# Editing a minibinder against a CheW-like domain-containing protein

The target was a CheW-like domain-containing protein from Oscillatoriales, or possibly one domain of it.

Target sequence: MPKQPFLNSSTQFISIEVTKTLEVILSTRELDEVITLDHRKILQIPGMPTVVAGVFQWQGEILWLVDISYLMGFEPLLSTGDYEQKFRVVKVKFRDTYLGILVRKVGNLINIESEEISSGKTQKVNSVVGKFIQGTWTNSAGEKKMILDIEAIIEYIEKT

Starting binder: GVRIILENDLVDEDDPEVRDALDALEATFGDEDPELKVAVVINPDFTLTPTDSPQNSAVDIDGHPALRSTFGKFTILIIPLEEGRYIVVNIS

Here is the predicted structure of the unmutated complex.
Amino acid sequence: MPKQPFLNSSTQFISIEVTKTLEVILSTRELDEVITLDHRKILQIPGMPTVVAGVFQWQGEILWLVDISYLMGFEPLLSTGDYEQKFRVVKVKFRDTYLGILVRKVGNLINIESEEISSGKTQKVNSVVGKFIQGTWTNSAGEKKMILDIEAIIEYIEKT
Amino acid sequence: GVRIILENDLVDEDDPEVRDALDALEATFGDEDPELKVAVVINPDFTLTPTDSPQNSAVDIDGHPALRSTFGKFTILIIPLEEGRYIVVNIS
């Protein structure tokens, strides 16, 4: 006995700034919480790849942090020296793994119907960004939004 | 023997508390790992509570309480010192 009609299904997404000119969206199904982070609370780890920003203590636990900008082929967030606004941590869960995605800003929640999502990569996305995209959505203004692939991020970091 | 490599300028090897923790690392890993990369970090807002979870567990390093944290193939130890200082070790 189904509890919801298929035609009315929607999923919320949160927008995430990658750079000042590049934004992606993430399904809230993989989202645990958004945390405001002072960069001085990041504990850097000796010998780690640059994409690993460090660790952060949150609610009695250690959360590993990935720099979204460096991951996607841009300058690391912490190397720019721009600390006028606090960072955000997008805490995600995939299977039994938690991960913090270090970002400059998050934006509004967006309701998207499952039928509005196009699976796969776009041809106009460079290969570095495209590694971490699982689909696209086009808003009413005709702007294309890329959907972040958390599984791809975790697999990439585990391989480095 | 293990060789401990200090990764930042803030490490004072003559500090007895730092020396005790480095000795504990050598005693624990001296026969198994050829090199340990170690940093001393000052973070007074960083509060560790020993917990067990899939990625984080409390451990003992030669009498020093520590936290072991794992993500994929990466593993670190964090050994709390006094005054909001921590030793961070990559043991991957």
């Amino acid at each position: 006995m189904p509890k919801q009609p298929f035609l009315n299904s929607s999923t919320q997404f949160i927008s995430i700034e990658v750079t000042k000119t590049l934004e992606v969206i993430l399904s809230t199904r993989e989202l645990d919480e958004v945390i405001t982070l002072d960069h001085r609370k990041i504990l850097q780890i000796p010998g780690m790849p640059t994409v690993v920003a460090g660790v952060f203590q949150w609610q009695g636990e250690i959360l590993w942090l990935v720099d979204i900008s460096y991951l996607m082929g841009f300058e690391p967030l912490l190397s720019t020296g721009d600390y006028e606004q606090k960072f955000r941590v997008v805490k995600v869960k995939f299977r039994d793994t938690y991960l913090g995605i270090l970002v400059r800003k998050v934006g509004n929640l967006i309701n998207i119907e499952s039928e509005e999502i196009s699976s796969g990569k776009t041809q106009k996305v460079n290969s570095v960004v495209g590694k971490f995209i699982q689909g696209t959505w086009t808003n009413s203004a005709g702007e294309k939004k890329m959907i972040l692939d958390i599984e791809a991020i975790i697999e990439y970091i585990e391989k480095t | 023997g293990v060789r401990i490599i200090l990764e930042n300028d803030l490490v004072d090897e003559d500090d007895p508390e730092v020396r005790d923790a480095l000795d504990a690392l050598e005693a624990t890993f001296g026969d198994e790992d050829p090199e340990l990369k170690v940093a001393v970090v000052i973070n007074p807002d960083f509060t560790l509570t020993p917990t067990d979870s899939p990625q984080n567990s409390a451990v003992d390093i030669d009498g020093h309480p520590a936290l072991r944290s794992t993500f994929g193939k990466f593993t670190i130890l964090i050994i709390p010192l006094e005054e909001g200082r921590y030793i961070v070790v990559n043991i991957s």

All structures and outcomes were computed rather than measured, with each effect judged by comparing predicted interfaces.

## Design 1: D45E+T47L

Both edits lay in a binder loop, where D45 rested against target K41 and the T47 backbone hydrogen-bonded to target Q57. Compared with the starting baseline, D45E+T47L probably meant a large loss in predicted affinity.

The variant could not be placed reliably on the target. Glutamate kept the negative charge, so its extra length or the bulk of leucine may have disturbed the loop.

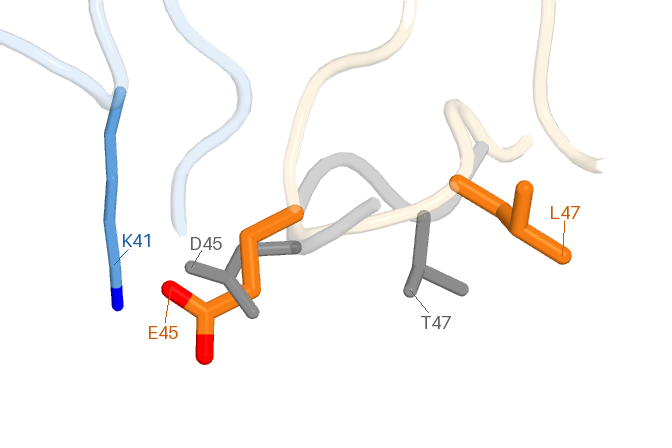
D45E+T47L beside target K41, with old side chains in gray, new ones in orange and target residues in blue. Each close-up shows one of several predicted models, with close polar atoms joined by dashes; the text counts only contacts that most of the models share.

## Design 2: L10D+N56S

Binder loop residue L10 had no lasting target contact, while N56, on strand 3, hydrogen-bonded to target E61 and the backbone of target I62, and also packed against the latter. When L10D+N56S was introduced into the baseline, predicted binding was greatly weakened.

No dependable binding arrangement emerged. Serine may have been too short to bridge asparagine's partners, although the new charge at position 10 could also have harmed the fold.

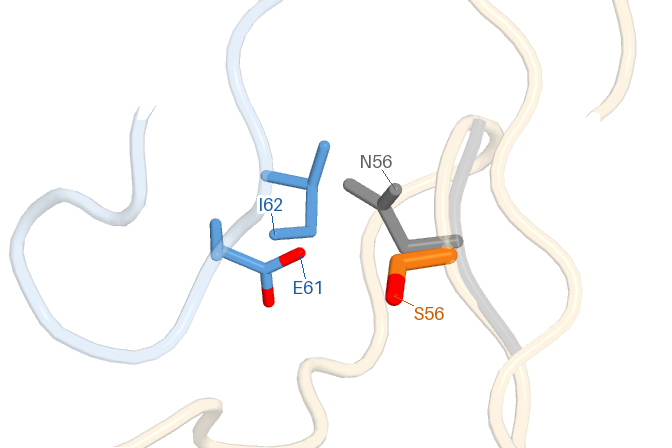
N56S overlaid on the baseline pose, with target E61 and I62.

## Design 3: F71M+V88W

On binder strand 4, F71 lay against target W64, T97, L99 and I157; on strand 6, V88 touched target L43, I45 and P46. The variant was predicted to bind about as well as the baseline, which was retained.

Methionine kept those partners except target T97, and tryptophan exchanged target P46 for V55. Binder P54 and Q55 gained packing on target D96 and Y98, while binder V41 lost target L43. Both replacements were hydrophobic, which probably suited these largely nonpolar patches.

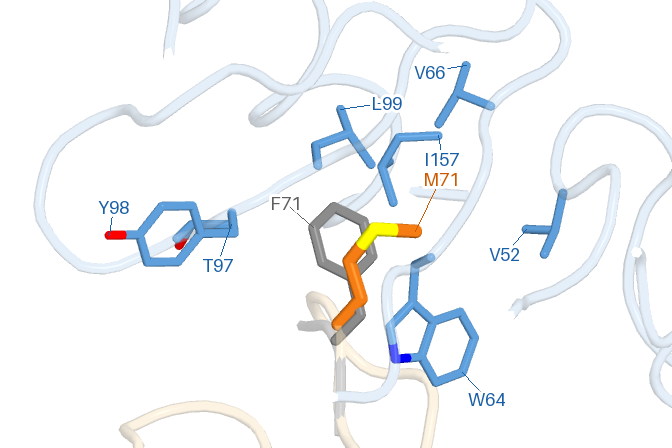
F71M among target W64, T97, L99 and I157.

## Design 4: Q55N+N56T

Binder loop residue Q55 touched target T97 and hydrogen-bonded to the target Y98 backbone, while its neighbor N56 engaged target E61 and I62. The prediction for Q55N+N56T pointed to a large loss in affinity.

The modelled complex was too uncertain to assign contacts. Threonine is branched and lacks an amide, so it may have failed to replace N56, but this design could not separate that effect from shortening Q55.

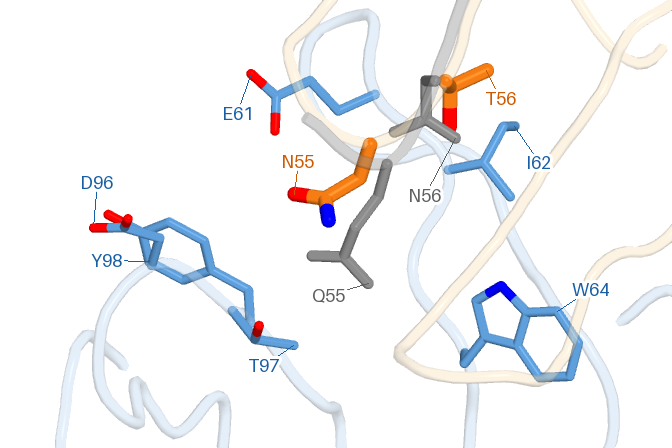
Q55N+N56T near target E61, I62, T97 and Y98.

## Design 5: S53T+N56Q+V88A+N90D

Binder loop residue S53 hydrogen-bonded to target E61, as did N56, which also held target I62. On strand 6, V88 covered target L43, I45 and P46, and binder N90 touched target I45 and bonded to the target P46 backbone. With these edits in the baseline, modelled binding fell sharply.

Binder T53 disengaged, and Q56 kept only the bond to the target I62 backbone. Binder A88 reached only target L43, which binder F46 no longer touched, and D90 retained only target I45. Alanine offers less packing surface and aspartate lacks asparagine's hydrogen-bond donor, so several losses probably added up.

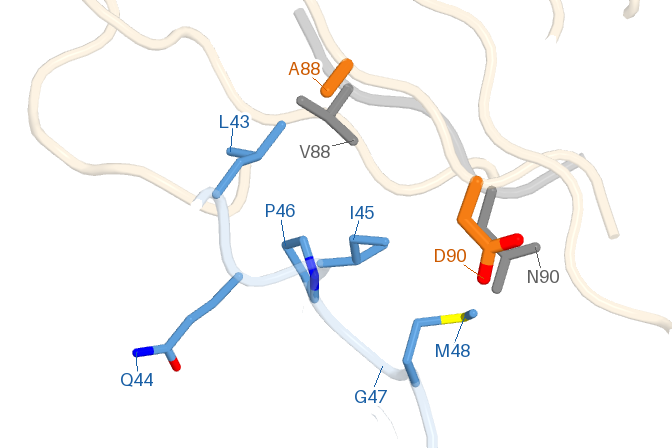
V88A+N90D beside target L43, I45 and P46.

## Design 6: Q55V+I78L

Binder Q55 contacted target T97 and Y98, and I78, on binder strand 5, leaned on target I62. The variant was expected to be about as good a binder as the baseline and was not carried forward.

Leucine preserved the nonpolar contact, while valine made no steady one. Binder K73 gained a hydrogen bond to the target K159 backbone. The glutamine's contacts thus appeared dispensable, or at least replaceable.

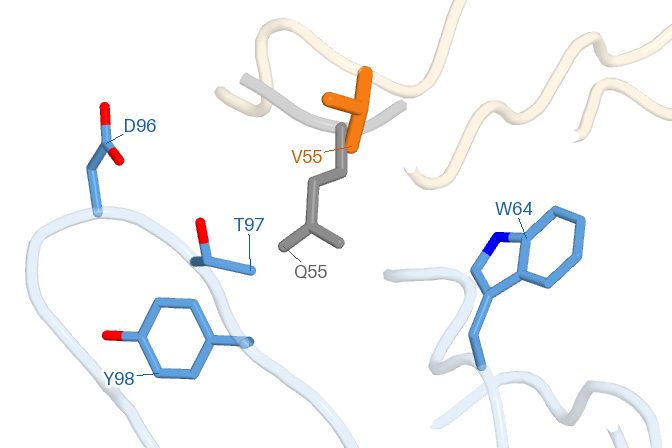
Q55V near target D96, T97 and Y98.

## Design 7: T51S+Q55N

Binder loop residue T51 only grazed target G60 and E61, while binder Q55 reached target T97 and Y98. T51S+Q55N probably made no real difference to predicted affinity, and the baseline stood.

Serine hydrogen-bonded to target E61, and the shorter asparagine lost contact. Tolerance of Q55N here suggested that N56T had been the more damaging edit in design 4.

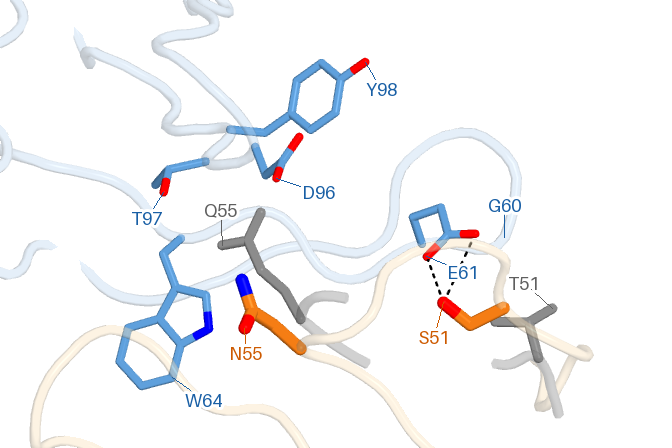
T51S+Q55N with target G60, E61, T97 and Y98.

## Design 8: A39F+S53G

A39, on binder strand 2, sat against target P46, and binder S53 bonded to target E61. When A39F+S53G entered the baseline, predicted binding became much weaker.

The binder shifted, and neither new residue held a contact. Hydrogen bonds from binder T47, Q55 and S69 to target Q57, Y98 and W64, respectively, disappeared. Phenylalanine may have been too large for alanine's space, and glycine may have loosened the loop.

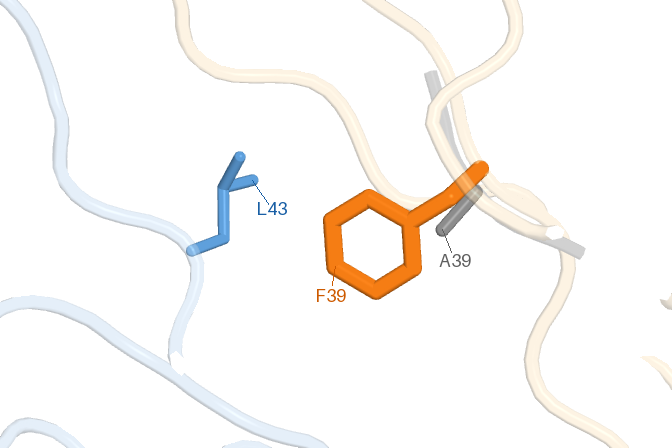
A39F with target L43, the old binder overlaid on the variant's pose.

## Design 9: T47S+Q55V

The binder's T47 backbone bonded to target Q57, and its Q55 met target T97 and Y98. The modelled variant bound about as well as the baseline and was set aside.

Serine only brushed target Q57, valine disengaged, and binder K73 lost its bond to target T160. New hydrogen bonds may have compensated, joining the binder L48 backbone to target Q57 and binder N43 to the target R40 backbone.

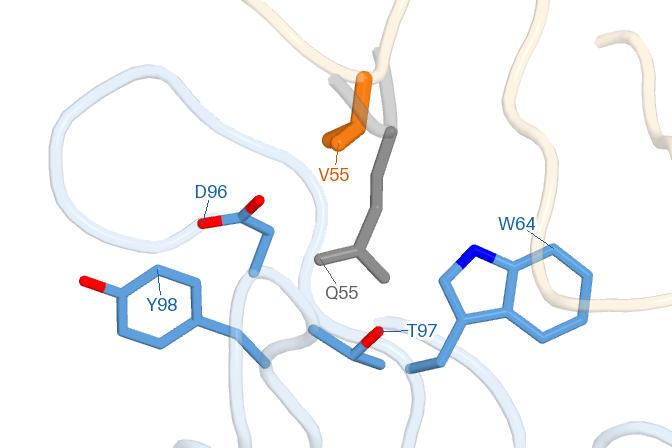
Q55V alongside target W64, T97 and Y98.

## Design 10: V38L+D45A+Q55H+L67I

V38, on binder strand 2, skimmed target P46, and L67, on binder strand 4, touched target I62. In the binder loops, D45 met target K41, and Q55 met target T97 and Y98. The computed result was a probable large drop in affinity.

Without a reliable pose, contacts could not explain it. Removing the negative charge beside target K41 was one possible cause.

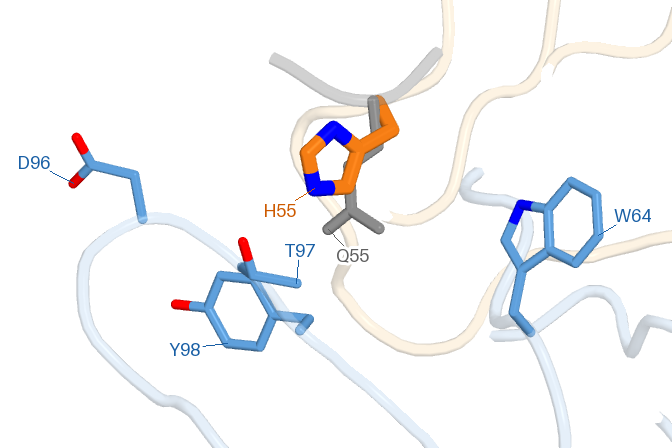
Q55H overlaid on the baseline pose, near target D96, T97 and Y98.

## Design 11: E7A+N56S

Binder loop residue E7 lay against target P46, and binder N56 bridged target E61 and I62. Introducing E7A+N56S greatly weakened predicted binding.

The binder's placement became uncertain. N56S had now fared badly with different companion edits, strengthening the inference that asparagine's length and amide mattered.

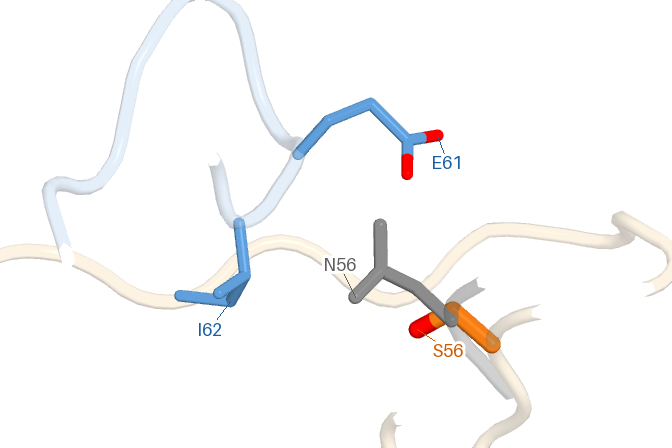
N56S superimposed on the baseline pose, beside target E61 and I62.

## Design 12: F46V+T47N+I76T+S92K

Binder loop residue F46 nestled among target L43, F56, Q57 and I62, and binder T47 bonded to target Q57. On strand 5, I76 covered target I45, V55 and W64, while the binder's terminal S92 grazed target M48. The variant was predicted to be a far worse binder than the baseline.

No trustworthy pose resulted. Shrinking F46 and making position 76 polar plausibly eroded hydrophobic packing, although neither edit was isolated.

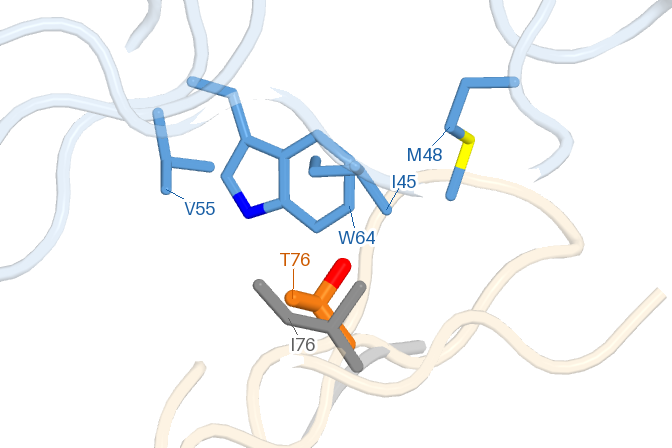
I76T overlaid on the baseline pose, among target I45, M48, V55 and W64.

## Design 13: L48V+G72H+F74I+I76L

Binder loop residues L48 and G72 lightly touched target I62 and E158, respectively. On strand 5, F74 lay against target M48, P49, W64 and T160, and binder I76 against target I45, V55 and W64. Together, the edits probably brought a large loss in modelled affinity.

New contacts could not be assigned with confidence. The strand edits stayed hydrophobic, suggesting that shape also mattered around target W64, though the loop edits may have contributed.

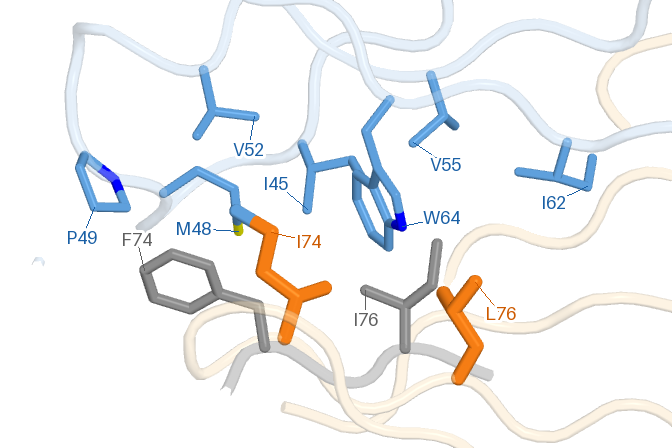
F74I+I76L with target I45, M48, P49, V55 and W64.

## Design 14: S53A+Q55E

Binder S53 bonded to target E61, and binder Q55 contacted target T97 and Y98. When S53A+Q55E was introduced, predicted binding was essentially unchanged, so the baseline remained.

Alanine merely brushed target E61, as glutamate did target D96. Binder T47 lost its bond to target Q57, while binder N43 gained one to the target R40 backbone. The serine hydroxyl seemed unnecessary, so its loss alone was unlikely to explain design 8.

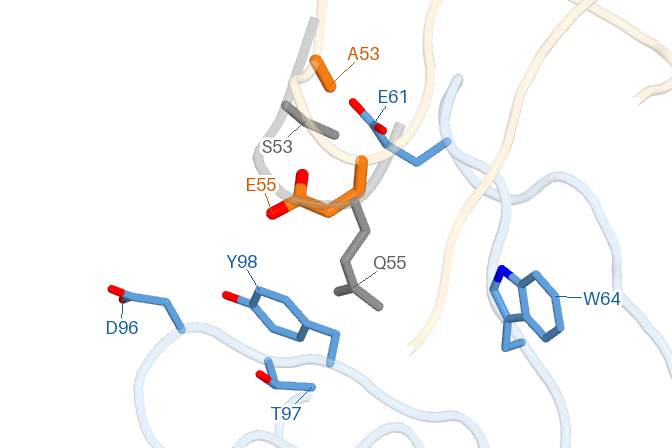
S53A+Q55E near target E61, D96, T97 and Y98.

## Design 15: N43R+I87L

Binder loop residue N43 hydrogen-bonded to the target K41 backbone; I87, on binder strand 6, had no persistent target contact. The variant was predicted to be a better binder and became the baseline.

Arginine lay against target K41 and L43 and bonded to the target I42 backbone. Its long chain may have helped by combining packing with hydrogen bonding, although I87L could have acted through the fold.

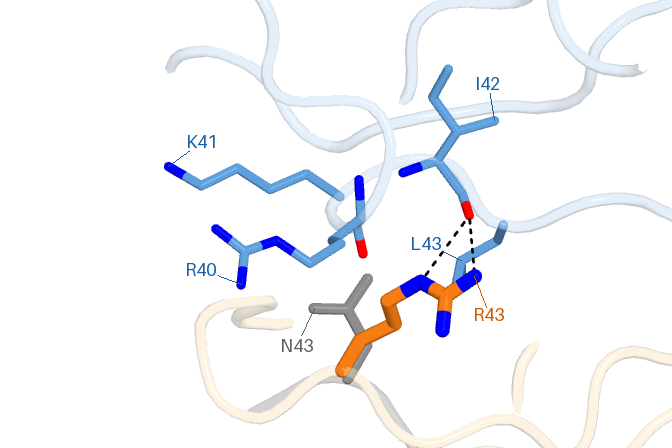
N43R beside target R40, K41, I42 and L43.

## Design 16: L6P+G72L

L6, on binder strand 1, made no steady target contact, and binder G72 only skimmed target E158. L6P+G72L gave a probable gain in predicted affinity, and both edits were kept.

Leucine packed against I154, I157 and E158 on a target helix, while binder F71 traded target I157 for V66. Proline remained out of contact. Covering the helix's nonpolar side chains, which glycine could not do, was a likely explanation, though an indirect effect of L6P was not excluded.

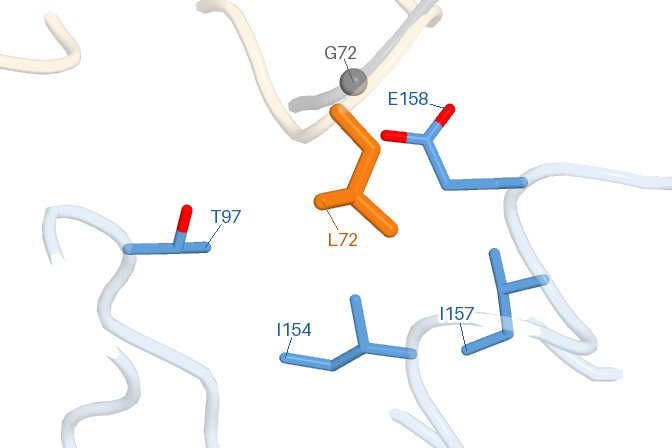
G72L with target T97, I154, I157 and E158.

## Design 17: A39N+R43N+L67I+E83D

Binder A39 touched target P46, binder R43 engaged target I42 and L43, and binder L67 met target I62. E83, in a binder loop, had no regular partner. With these edits introduced, predicted binding improved, and the variant became the baseline.

Binder N39, smaller than the phenylalanine tried earlier, kept the contact with target P46. The restored N43 hydrogen-bonded to the backbones of target R40 and I42. Binder I67 barely reached target I62, D83 stayed clear, and binder E7 and V88 lost packing on target P46 and L43, respectively. These contacts did not clearly explain the gain, but arginine was evidently not required at position 43.

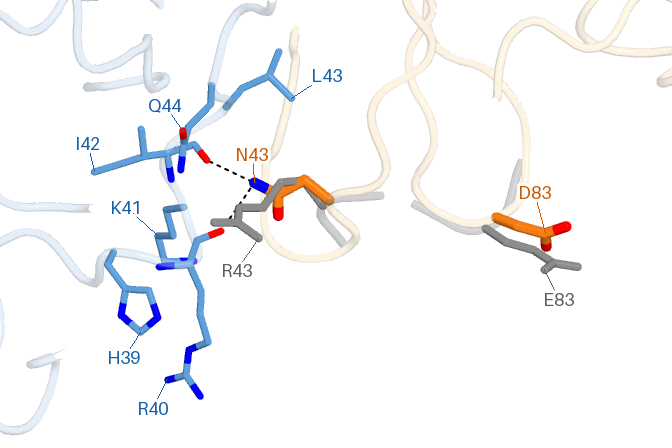
R43N+E83D, shown with target R40, K41, I42 and L43.

## Design 18: E7N+F46P+I76V+N90S

Binder E7 and N90 now only grazed target P46 and M48, respectively. Binder F46 rested on target L43, V55 and F56, and binder I76 on target I45 and W64. The variant was predicted to be a worse binder than the baseline and was not kept.

Proline lost the aromatic ring's contacts, whereas valine retained its partners. Binder N7, K37 and S90 packed against target P46, with serine also bonding to its backbone. Binder N39 gained a bond to the target Q44 backbone, and binder N43 exchanged its bond to target I42 for packing on target L43. Binder V41 and D45 lost target P46 and R40. Removing the ring and constraining its loop probably outweighed the gains.

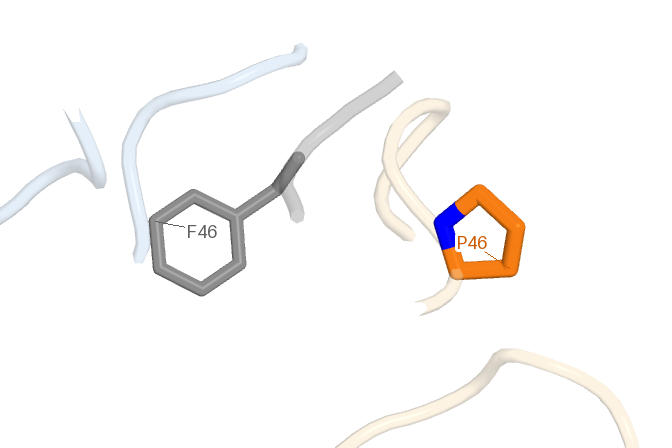
F46P, with the old binder overlaid on the variant's pose.

## What the target wants from a binder

Design 17 was the best overall and was predicted to bind far better than the start. It carried L6P+A39N+L67I+G72L+E83D+I87L, with position 43 back at asparagine.

Final binder: GVRIIPENDLVDEDDPEVRDALDALEATFGDEDPELKVNVVINPDFTLTPTDSPQNSAVDIDGHPAIRSTFLKFTILIIPLEDGRYLVVNIS

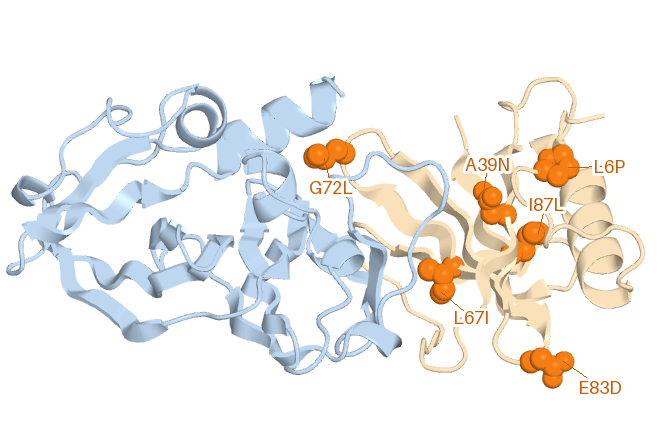
The final complex, with the target in pale blue, the binder in pale orange and side chains that differ from the start as orange spheres.

Because edits always came in groups, preferences at single positions remained inferences. The predictions favored a well-fitted hydrophobic binder face: aromatic F46 against target L43, V55 and F56; binder F71, F74 and I76 around target W64; and leucine at binder position 72 against target I154 and I157. Methionine at 71, leucine at 78 and tryptophan at 88 were tolerated.

Among polar binder residues, the predictions favored asparagine at 56, bonded to the target I62 backbone, and a donor at 43 that reached the target backbone around I42. The best design also kept the bond from binder S69 to target W64, while binder position 55 accepted varied side chains.

The predictions disfavored designs that replaced binder N56 or D45, removed the ring of F46 or F74, made position 76 polar, or placed a bulky aromatic at position 39.